The target is a type II toxin-antitoxin system PemK/MazF family toxin from Bacillales.

Target sequence: MMEMEKKASFRNGKQIQMFVKRGELWRADLSGLDAFNRREVILLILQNDMGNRFSPTSIAVLSAKEDQEDDQYIETIYRKTSYGFLKIRLDVCQLSTIDKRGRLIERLGRVNDRILENIERKYAVLLKGA

Starting antibody Fv, with the heavy chain (HC) and light chain (LC) each numbered sequentially: VH: QVQLVQSGAEVKKPGSSVKVSCKASGGSSGNNNYSWVRQAPGQGLEWMGSILMDLGKINYAQKFQGRVTITADESTSTAYMELSSLRSEDTAVYYCARVELFYLEHWGQGTLVTVSS VL: DIQMTQSPSSVSASVGDRVTITCRASQGIKKNLNWYQQKPGKAPKLLIYAASLLQSGVPSRFSGSGSGTDFTLTISSLQPEDFATYYCQQPKIPTTFGQGTKVEIK

A model of the two together, with the target as the first chain:
């Protein structure tokens, strides 16, 4: 696995540095992309790691707007970080494809599988067809 | 819209304590992370500490550890900062500010605390 | 603790001038730097976050740059309403501010 990726990646380190993993929380710049004109958000990487390894983009859940009320589609996470204790409200209705190299600022950590399962359950409700 | 309203100006004697309140209105579902920042006359900004109301988790600046107590009442959306053993050097405007992600976006109007004999 | 050092402490400038304020961190902070403007008698106002991202409603004549330890705030064409004191801030706990740079009319 690592040997195959060395062949596909440049040894200058630029492209390997943008590998993200499912469940990671990131500070991100949404300038020009966000429907609500937000610049910085927190997002959670949902794309599986095979996709994350080889795609220039990833699929992520964005944080809710500050003034947005909680509802059944908001997953709230509390985390101790180097910035202090953060309350992170992820809105599963805000699913986006994000350019990894251009928009990701700083990794804040990785959520556990229970949080990912909660988000998957919320998507099951949100995306239920007829 | 988040608005932060602080308690009024106070005049205190050296050695006493002061407790400043900061009541938030609007944005009740959003972030409940508040910082206290003071500014002595003609001086810069100095962070004193912060609290996440939801969990009551607090960080204090080391300079004020032991003299500052930060508390909150989530039911009234009010944060408090109490500074004890006041000295004349504690004369300052005390601000509360709501932390948005990684910056102080909403600020109270400030509370002037004057310490004089 | 991460110490933040601003320079200059004050600058005298005329309307239309380009003003540059620097902020140096005592250790690397990547792009974790915010800039605030404070007018007399008022609370500070956020101008720039993440070193270079303009807060909503801030005029485009304000810009920020830098990474690591050295950061700048630039006002490309100073306006009368820009006479104020400017503070840099690193937001990691324990959060610290620079000592301020006063921009005053010449």
């Amino acid at each position: 696995m690592m040997e195959m990726e060395k062949k596909a990646s440049f040894r200058n380190g630029k492209q390997i540095q943008m590998f993200v993993k499912r469940g990671e929380l990131w500070r991100a710049d949404l300038s020009g992309l966000d429907a609500f004109n937000r610049r910085e958000v927190i997002l959670l990487i949902l794309q599986n790691d095979m996709g994350n390894r080889f795609s220039p983009t990833s699929i992520a859940v964005l944080s809710a707007k500050e003034d947005q009320e909680d509802d059944q589609y908001i997953e709230t996470i509390y985390r101790k970080t180097s910035y202090g204790f953060l309350k992170i409200r992820l809105d599963v209705c805000q699913l986006s494809t994000i350019d990894k190299r251009g928009r990701l600022i700083e990794r804040l950590g990785r959520v556990n599988d229970r949080i990912l399962e909660n988000i998957e359950r919320k998507y099951a409700v949100l995306l239920k067809g007829a | 819209q988040v608005q932060l309203v602080q308690s009024g100006a106070e005049v205190k004697k050296p050695g006493s304590s002061v407790k400043v309140s900061c009541k938030a209105s609007g944005g009740s579902s959003g972030n409940n992370n508040y910082s206290w920042v003071r500014q002595a006359p003609g001086q810069g900004l100095e962070w004193m500490g912060s609290i996440l109301m939801d969990l009551g988790k607090i960080n204090y600046a080391q300079k004020f550890q032991g003299r500052v107590t930060i508390t909150a009442d989530e039911s009234t959306s009010t944060a408090y900062m109490e500074l004890s053993s006041l000295r004349s050097e504690d004369t300052a405007v005390y601000y509360c500010a709501r932390v948005e992600l990684f910056y102080l976006e909403h600020w109270g109007q400030g509370t002037l605390v004057t310490v004089s004999s | 603790d991460i110490q933040m050092t601003q320079s200059p402490s004050s600058v005298s400038a005329s309307v239309g001038d380009r003003v540059t304020i620097t902020c140096r961190a005592s250790q690397g902070i990547k792009k974790n730097l915010n800039w605030y403007q404070q007018k007399p008698g008022k609370a500070p106002k956020l101008l720039i976050y993440a070193a270079s991202l303009l807060q909503s409603g801030v005029p485009s004549r304000f810009s920020g740059s830098g990474s690591g330890t050295d950061f700048t705030l630039t006002i490309s064409s100073l306006q009368p309403e820009d006479f104020a004191t400017y503070y840099c801030q690193q937001p990691k706990i324990p959060t610290t501010f620079g000592q301020g740079t006063k921009v005053e009319i010449k």

Every structure and ranking below comes from a computed model of the interface, not from measurement.

## Design 1

HC E105K and LC K30I replaced two charged residues, neither in steady contact with the target. The design ranked higher than the starting antibody and became the baseline on which further mutations were made. LC I30 now rested against target E106, while HC K105 still had no regular partner. The added packing may have helped, although the charge reversal could also have contributed.

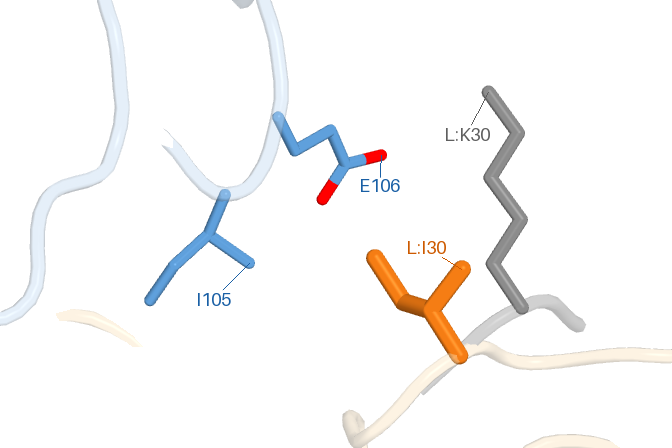
LC K30I near target I105 and E106, with the old side chain in gray, the new one in orange and target residues in blue. Here and below, any dashes link polar atoms that lie close in one sampled model; the text goes by what most predictions agree on, which may be fewer bonds.

## Design 2

LC K31R and N32S changed neighbors in CDR-L1. LC K31 had no stable contact, whereas LC N32 hydrogen-bonded to target R27, Y83 and E106 and lay against that tyrosine.

The pair ranked higher and was carried forward. LC R31 formed a salt bridge with target D29 and leaned on target I105, and LC S32 kept the contacts with target R27 and Y83. Arginine's longer reach plausibly recruited the aspartate, while serine preserved most of asparagine's role in less space.

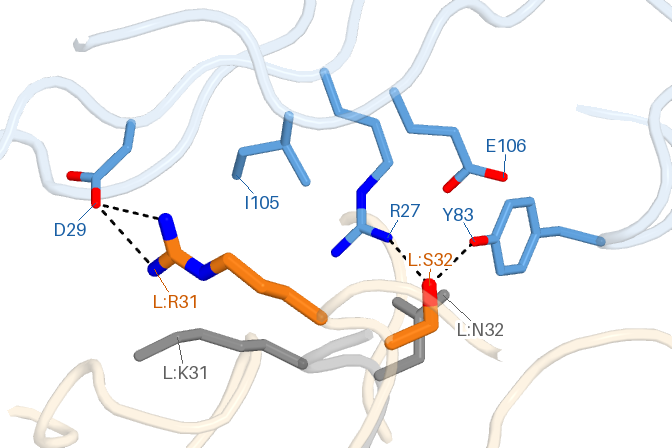
LC N32S and K31R with target R27, D29, Y83, I105 and E106.

## Design 3

In CDR-H2, HC L55P replaced a leucine lying against target Y78 and F85, and HC K57R replaced a lysine resting on target F85.

This design ranked lower and was dropped. Both new residues kept the same partners, but HC L52 and D54 stopped packing against target Y78, and HC S29 lost a backbone hydrogen bond to target K87. Proline restricts the backbone and may have shifted the loop, though its effect was not separated from the arginine's.

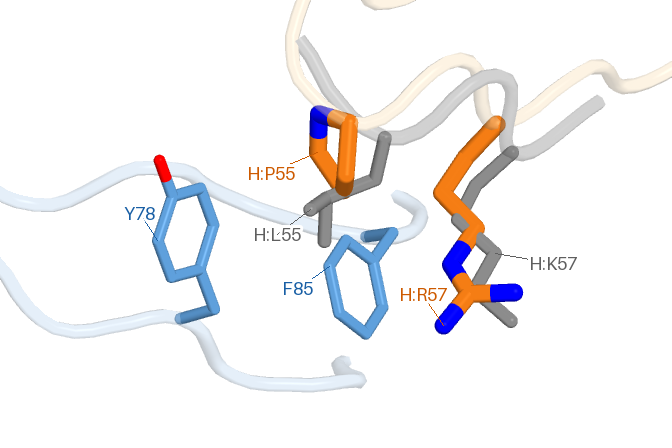
HC L55P and K57R beside target Y78 and F85.

## Design 4

This design combined HC N32Y, E100Y and Y103R with LC K92Y. HC N32 had no steady partner, HC E100 pressed against the similarly charged target E66, and HC Y103 only grazed target E40. LC K92 contacted target S82 and Y83 and formed a salt bridge with target E106.

It ranked higher and became the new baseline. HC Y32 hydrogen-bonded to the backbone of target E66, HC Y100 packed on that glutamate without repelling it, and HC R103 paired with target E40. LC Y92 spread across target M2, S82, Y83 and E106, hydrogen-bonding to the last two. Better charge matching and broader packing probably outweighed the loss of backbone hydrogen bonds from HC S29 and G30 to target K87, but no single mutation could be credited.

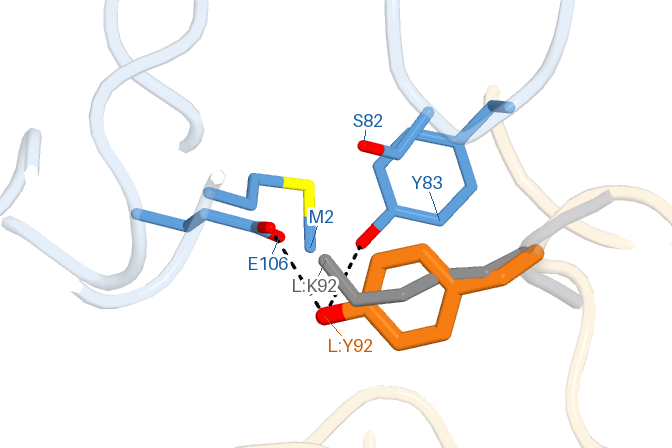
LC K92Y among target M2, S82, Y83 and E106.

## Design 5

HC L55Y and LC I30W, S32F and Y49F all introduced aromatic side chains. HC L55 had touched target Y78 and F85, LC I30 target E106, LC S32 target R27 and Y83, and the framework residue LC Y49 target E40.

The result ranked far lower and was discarded. No reliable binding arrangement was predicted, so new contacts could not be read. Crowding by the large CDR-L1 rings was one possible cause.

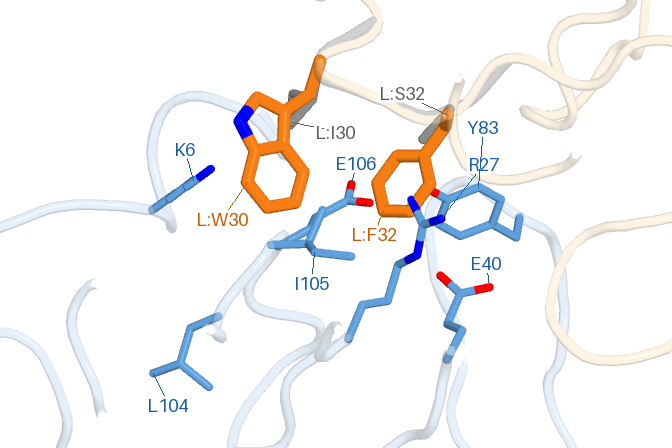
LC I30W and S32F, laid onto the earlier design's pose, near target R27, E40, Y83 and E106.

## Design 6

HC I58T altered a residue with no lasting target contact. LC I93V shortened one that packed against target Y83 and made a backbone-to-backbone hydrogen bond with target S82.

The ranking was essentially unchanged, and the baseline stayed. HC T58 remained unengaged, and LC V93 kept both interactions. A main-chain hydrogen bond needs no particular side chain, which probably explained the tolerance.

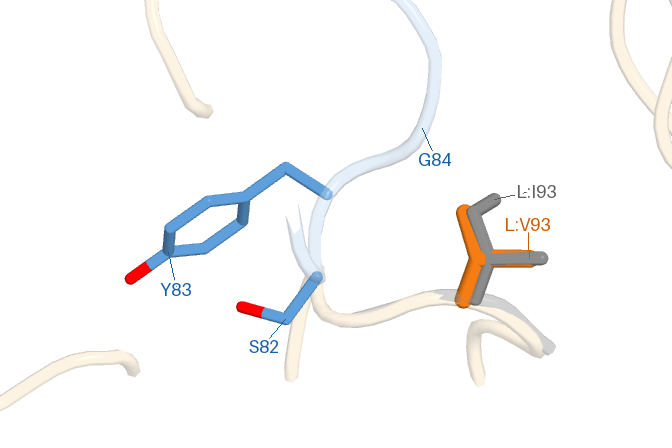
LC I93V next to target S82, Y83 and G84.

## Design 7

HC M53A and LC L33V trimmed two hydrophobic residues, neither of which held a target contact. The design ranked about level with the baseline and was not kept. The smaller residues also made no contact, and a new hydrogen bond from HC S29 to target E69 brought no evident benefit.

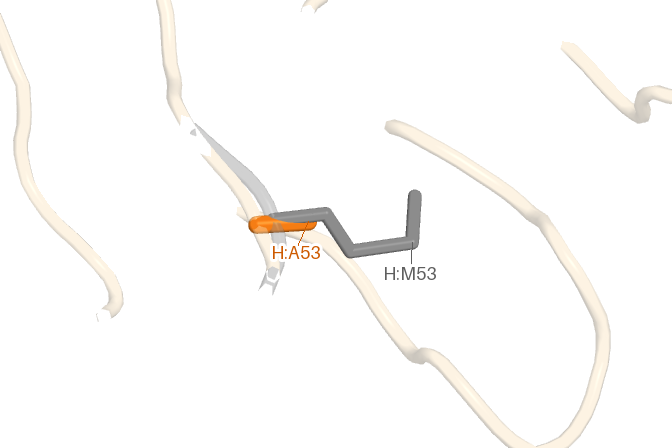
HC M53A, with no target residue close enough to be drawn.

## Design 8

HC Y100D came with LC I30K, R31K and I93V. HC Y100 had packed against target E66 and LC I30 against target E106. LC R31 had engaged target D29 and I105, and LC I93 target S82 and Y83.

Together they ranked lower and were set aside. HC D100 put negative charge back beside target E66, and LC K31 lost the salt bridge to target D29 and only brushed target I105. LC K30 and V93 retained their partners. The repulsion and the missing salt bridge were the likeliest costs, since LC I93V had been tolerated in design 6.

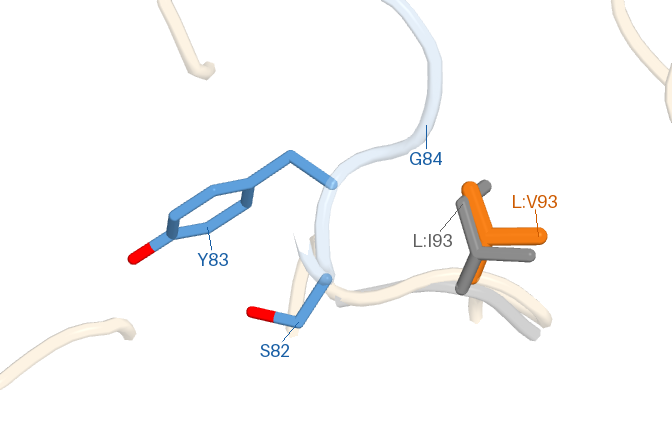
LC I93V alongside target S82, Y83 and G84.

## Design 9

HC Y100E and R103E made CDR-H3 more acidic where it met target E66 and E40, respectively. They were joined by LC I30K, at the contact with target E106, and LC I93L, at target S82 and Y83.

Again the design ranked lower, leaving the baseline intact. Salt bridges formed from HC E103 to target R27 and from LC K30 to target E106, and LC L93 reached target G84. However, each new glutamate sat near a target glutamate, and LC R31 lost its pairing with target D29. The new attractions apparently did not compensate.

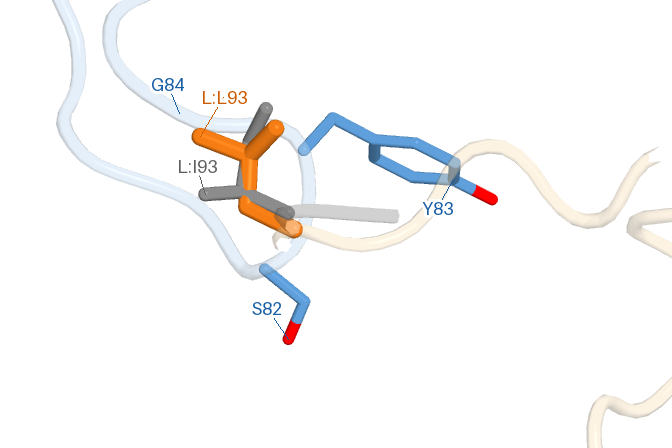
LC I93L with target S82, Y83 and G84.

## Design 10

HC L52R replaced a leucine that lay against target Y78 and F85, while LC L54F replaced one that scarcely reached target R39.

The pair ranked below the baseline and was not retained. HC R52 left the aromatic rings and sat against the positively charged target K87, and HC D54 lost its hold on target Y78. LC F54 stayed peripheral. Trading hydrophobic packing for charge repulsion seemed the most likely explanation.

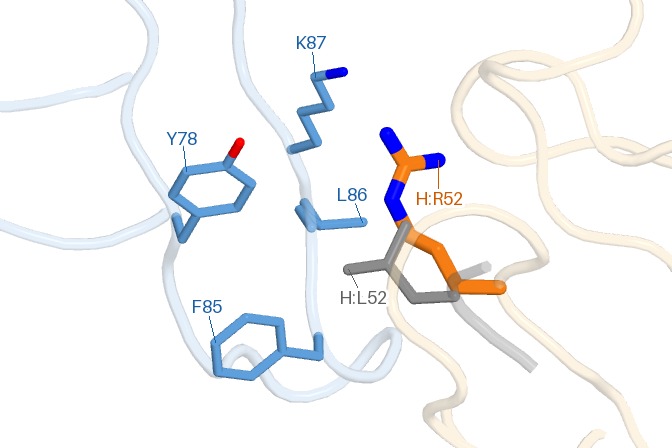
HC L52R near target Y78, F85, L86 and K87.

## Design 11

HC N33M changed a residue in only slight contact with target F85. HC H106N removed a histidine that packed against and hydrogen-bonded to target E66.

The design ranked much the same, so the baseline stood. HC M33 touched target G84, while HC N106 had no consistent partner. Either the gain and loss offset each other, or neither contact mattered much.

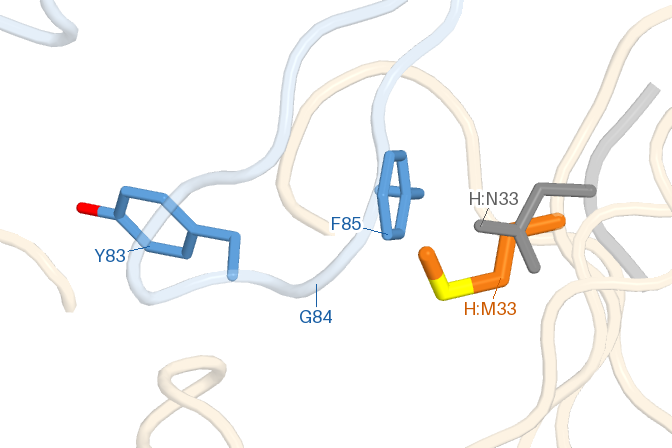
HC N33M by target Y83, G84 and F85.

## Design 12

HC R103K altered the salt-bridge partner of target E40, and LC S32D replaced the serine that hydrogen-bonded to target R27 and Y83.

This combination ranked far lower and was abandoned. HC K103 preserved its salt bridge. LC D32 gained one with target R27 but also sat close to target E106, while LC R31 lost its bridge to target D29 and LC Y92 its hydrogen bond to target E106. The aspartate was the stronger suspect, since a charge that suited one neighbor opposed another.

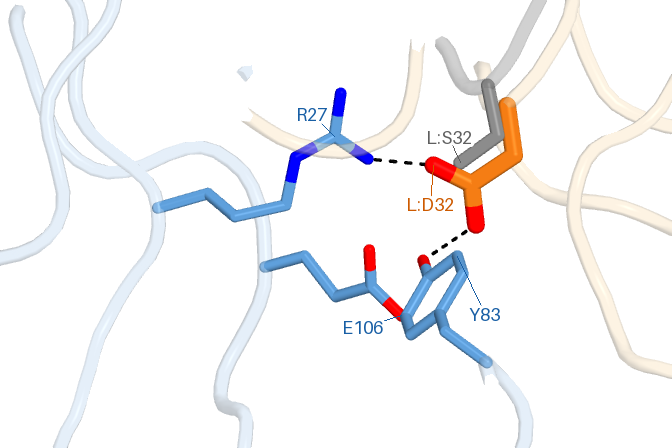
LC S32D among target R27, Y83 and E106.

## Design 13

In CDR-H1, HC G27N replaced a glycine that skimmed target D67, and HC S28K a serine resting on target D67 and E69.

The ranking hardly moved, and neither mutation was adopted. HC N27 remained marginal, and HC K28 found no steady partner despite the nearby acids. A flexible lysine at this edge may simply have stayed in solvent.

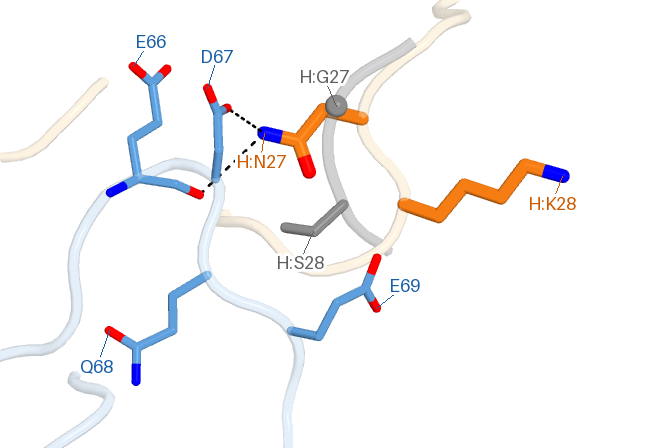
HC S28K and G27N near target E66, D67, Q68 and E69.

## Design 14

HC Y32F removed the hydroxyl from the tyrosine that hydrogen-bonded to the backbone of target E66. LC S32R replaced the serine contacting target R27 and Y83.

The design ranked far below the baseline, which was retained. HC F32 lost the hydrogen bond and rested on target K87. LC R32 paired with target E106 but approached target R27, mirroring the conflict in design 12, and HC L101 and F102 came off target E40. The site seemed to suit neither charge, although the lost hydroxyl may have added to the drop.

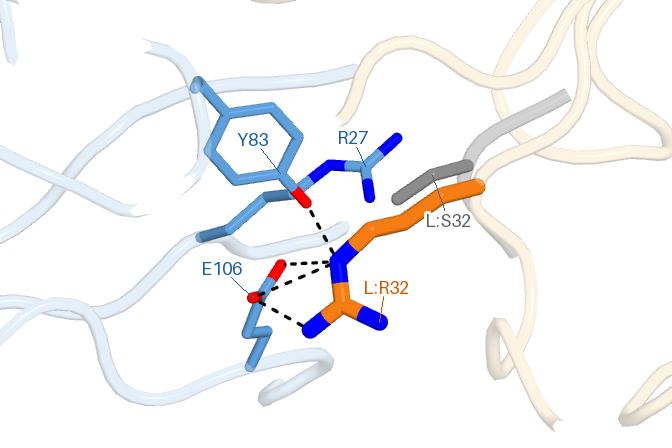
LC S32R with target R27, Y83 and E106.

## Design 15

HC N31S changed a residue at the fringe of target K87, and LC S32I put a hydrophobic side chain in place of the serine bonded to target R27 and Y83.

It ranked lower and went no further. HC S31 settled against target K87. LC I32 still touched target R27 and Y83 but could not hydrogen-bond to them, and HC L101 and F102 each lost some packing. Being uncharged was apparently not enough at LC position 32, where small size and polarity also seemed to matter.

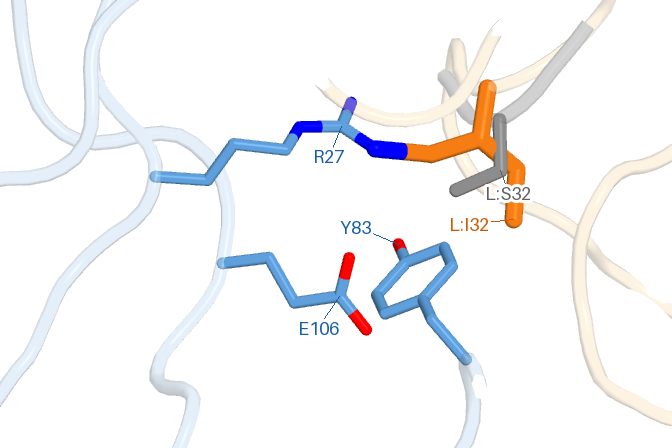
LC S32I against target R27, Y83 and E106.

## Design 16

HC Y100F and K105F were combined with LC A50I and Y92L. Both HC residues had packed against target E66, the lysine also forming a salt bridge. LC A50 had lightly touched target R27 and E40, and LC Y92 had spanned target M2, S82, Y83 and E106.

The design ranked lower and was not carried forward. Both phenylalanines stayed on target E66, but the salt bridge was gone. LC I50 gained packing with target E40 and I105, whereas LC L92 touched only target Y83 and made no hydrogen bonds. The lost polar interactions and reduced coverage probably outweighed that gain.

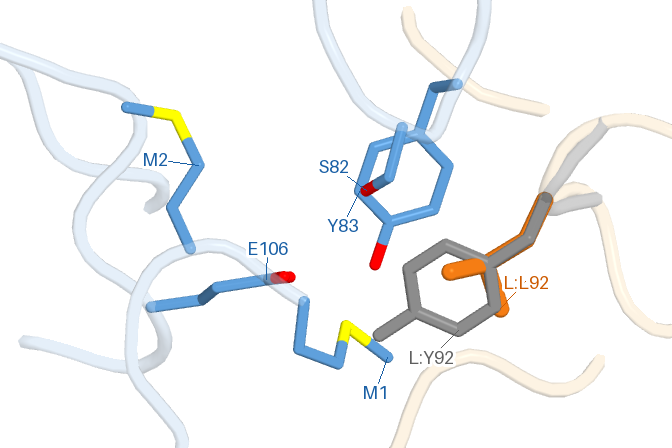
LC Y92L near target M1, M2, S82, Y83 and E106.

## What the predictions favored

Design 4 was the best overall, ranking far higher than the start with a confidently predicted interface. It carried HC N32Y, E100Y, Y103R and E105K, and LC K30I, K31R, N32S and K92Y.

Its sequence: VH: QVQLVQSGAEVKKPGSSVKVSCKASGGSSGNYNYSWVRQAPGQGLEWMGSILMDLGKINYAQKFQGRVTITADESTSTAYMELSSLRSEDTAVYYCARVYLFRLKHWGQGTLVTVSS VL: DIQMTQSPSSVSASVGDRVTITCRASQGIIRSLNWYQQKPGKAPKLLIYAASLLQSGVPSRFSGSGSGTDFTLTISSLQPEDFATYYCQQPYIPTTFGQGTKVEIK

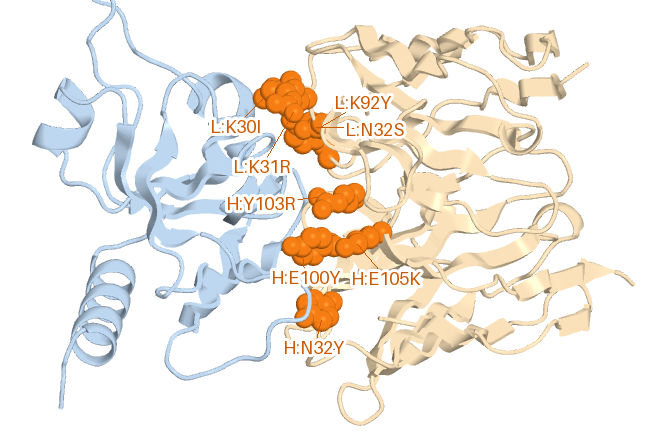
The whole final complex, with the target in pale blue, the binder in pale orange and side chains that differ from the start as orange spheres.

The predictions favored hydrophobic packing surrounded by well-matched polar groups. HC F102 lay against target R27, E40, I42, Y83, L86 and L108, with HC L101 beside it, though neither was ever mutated. Leucines at HC 52 and 55 covered target Y78 and F85, and HC D54 paired with target K87.

Around target E66 and E40, the favored residues were tyrosines at HC 32 and 100 and basic side chains at HC 98, 103 and 105. On the light chain, they were isoleucine at 30 against target E106, arginine at 31 for target D29, a small neutral hydrogen-bonding residue at 32 for target R27 and Y83, and tyrosine at 92. LC 93 supplied a backbone hydrogen bond to target S82 and tolerated valine.

Although mutations were always tested in combination, the predictions argued against acids at HC 100 and 103, arginine at HC 52, proline at HC 55, and charge or bulk at LC 32. A new salt bridge did not appear to pay off when the same side chain also landed beside a like charge.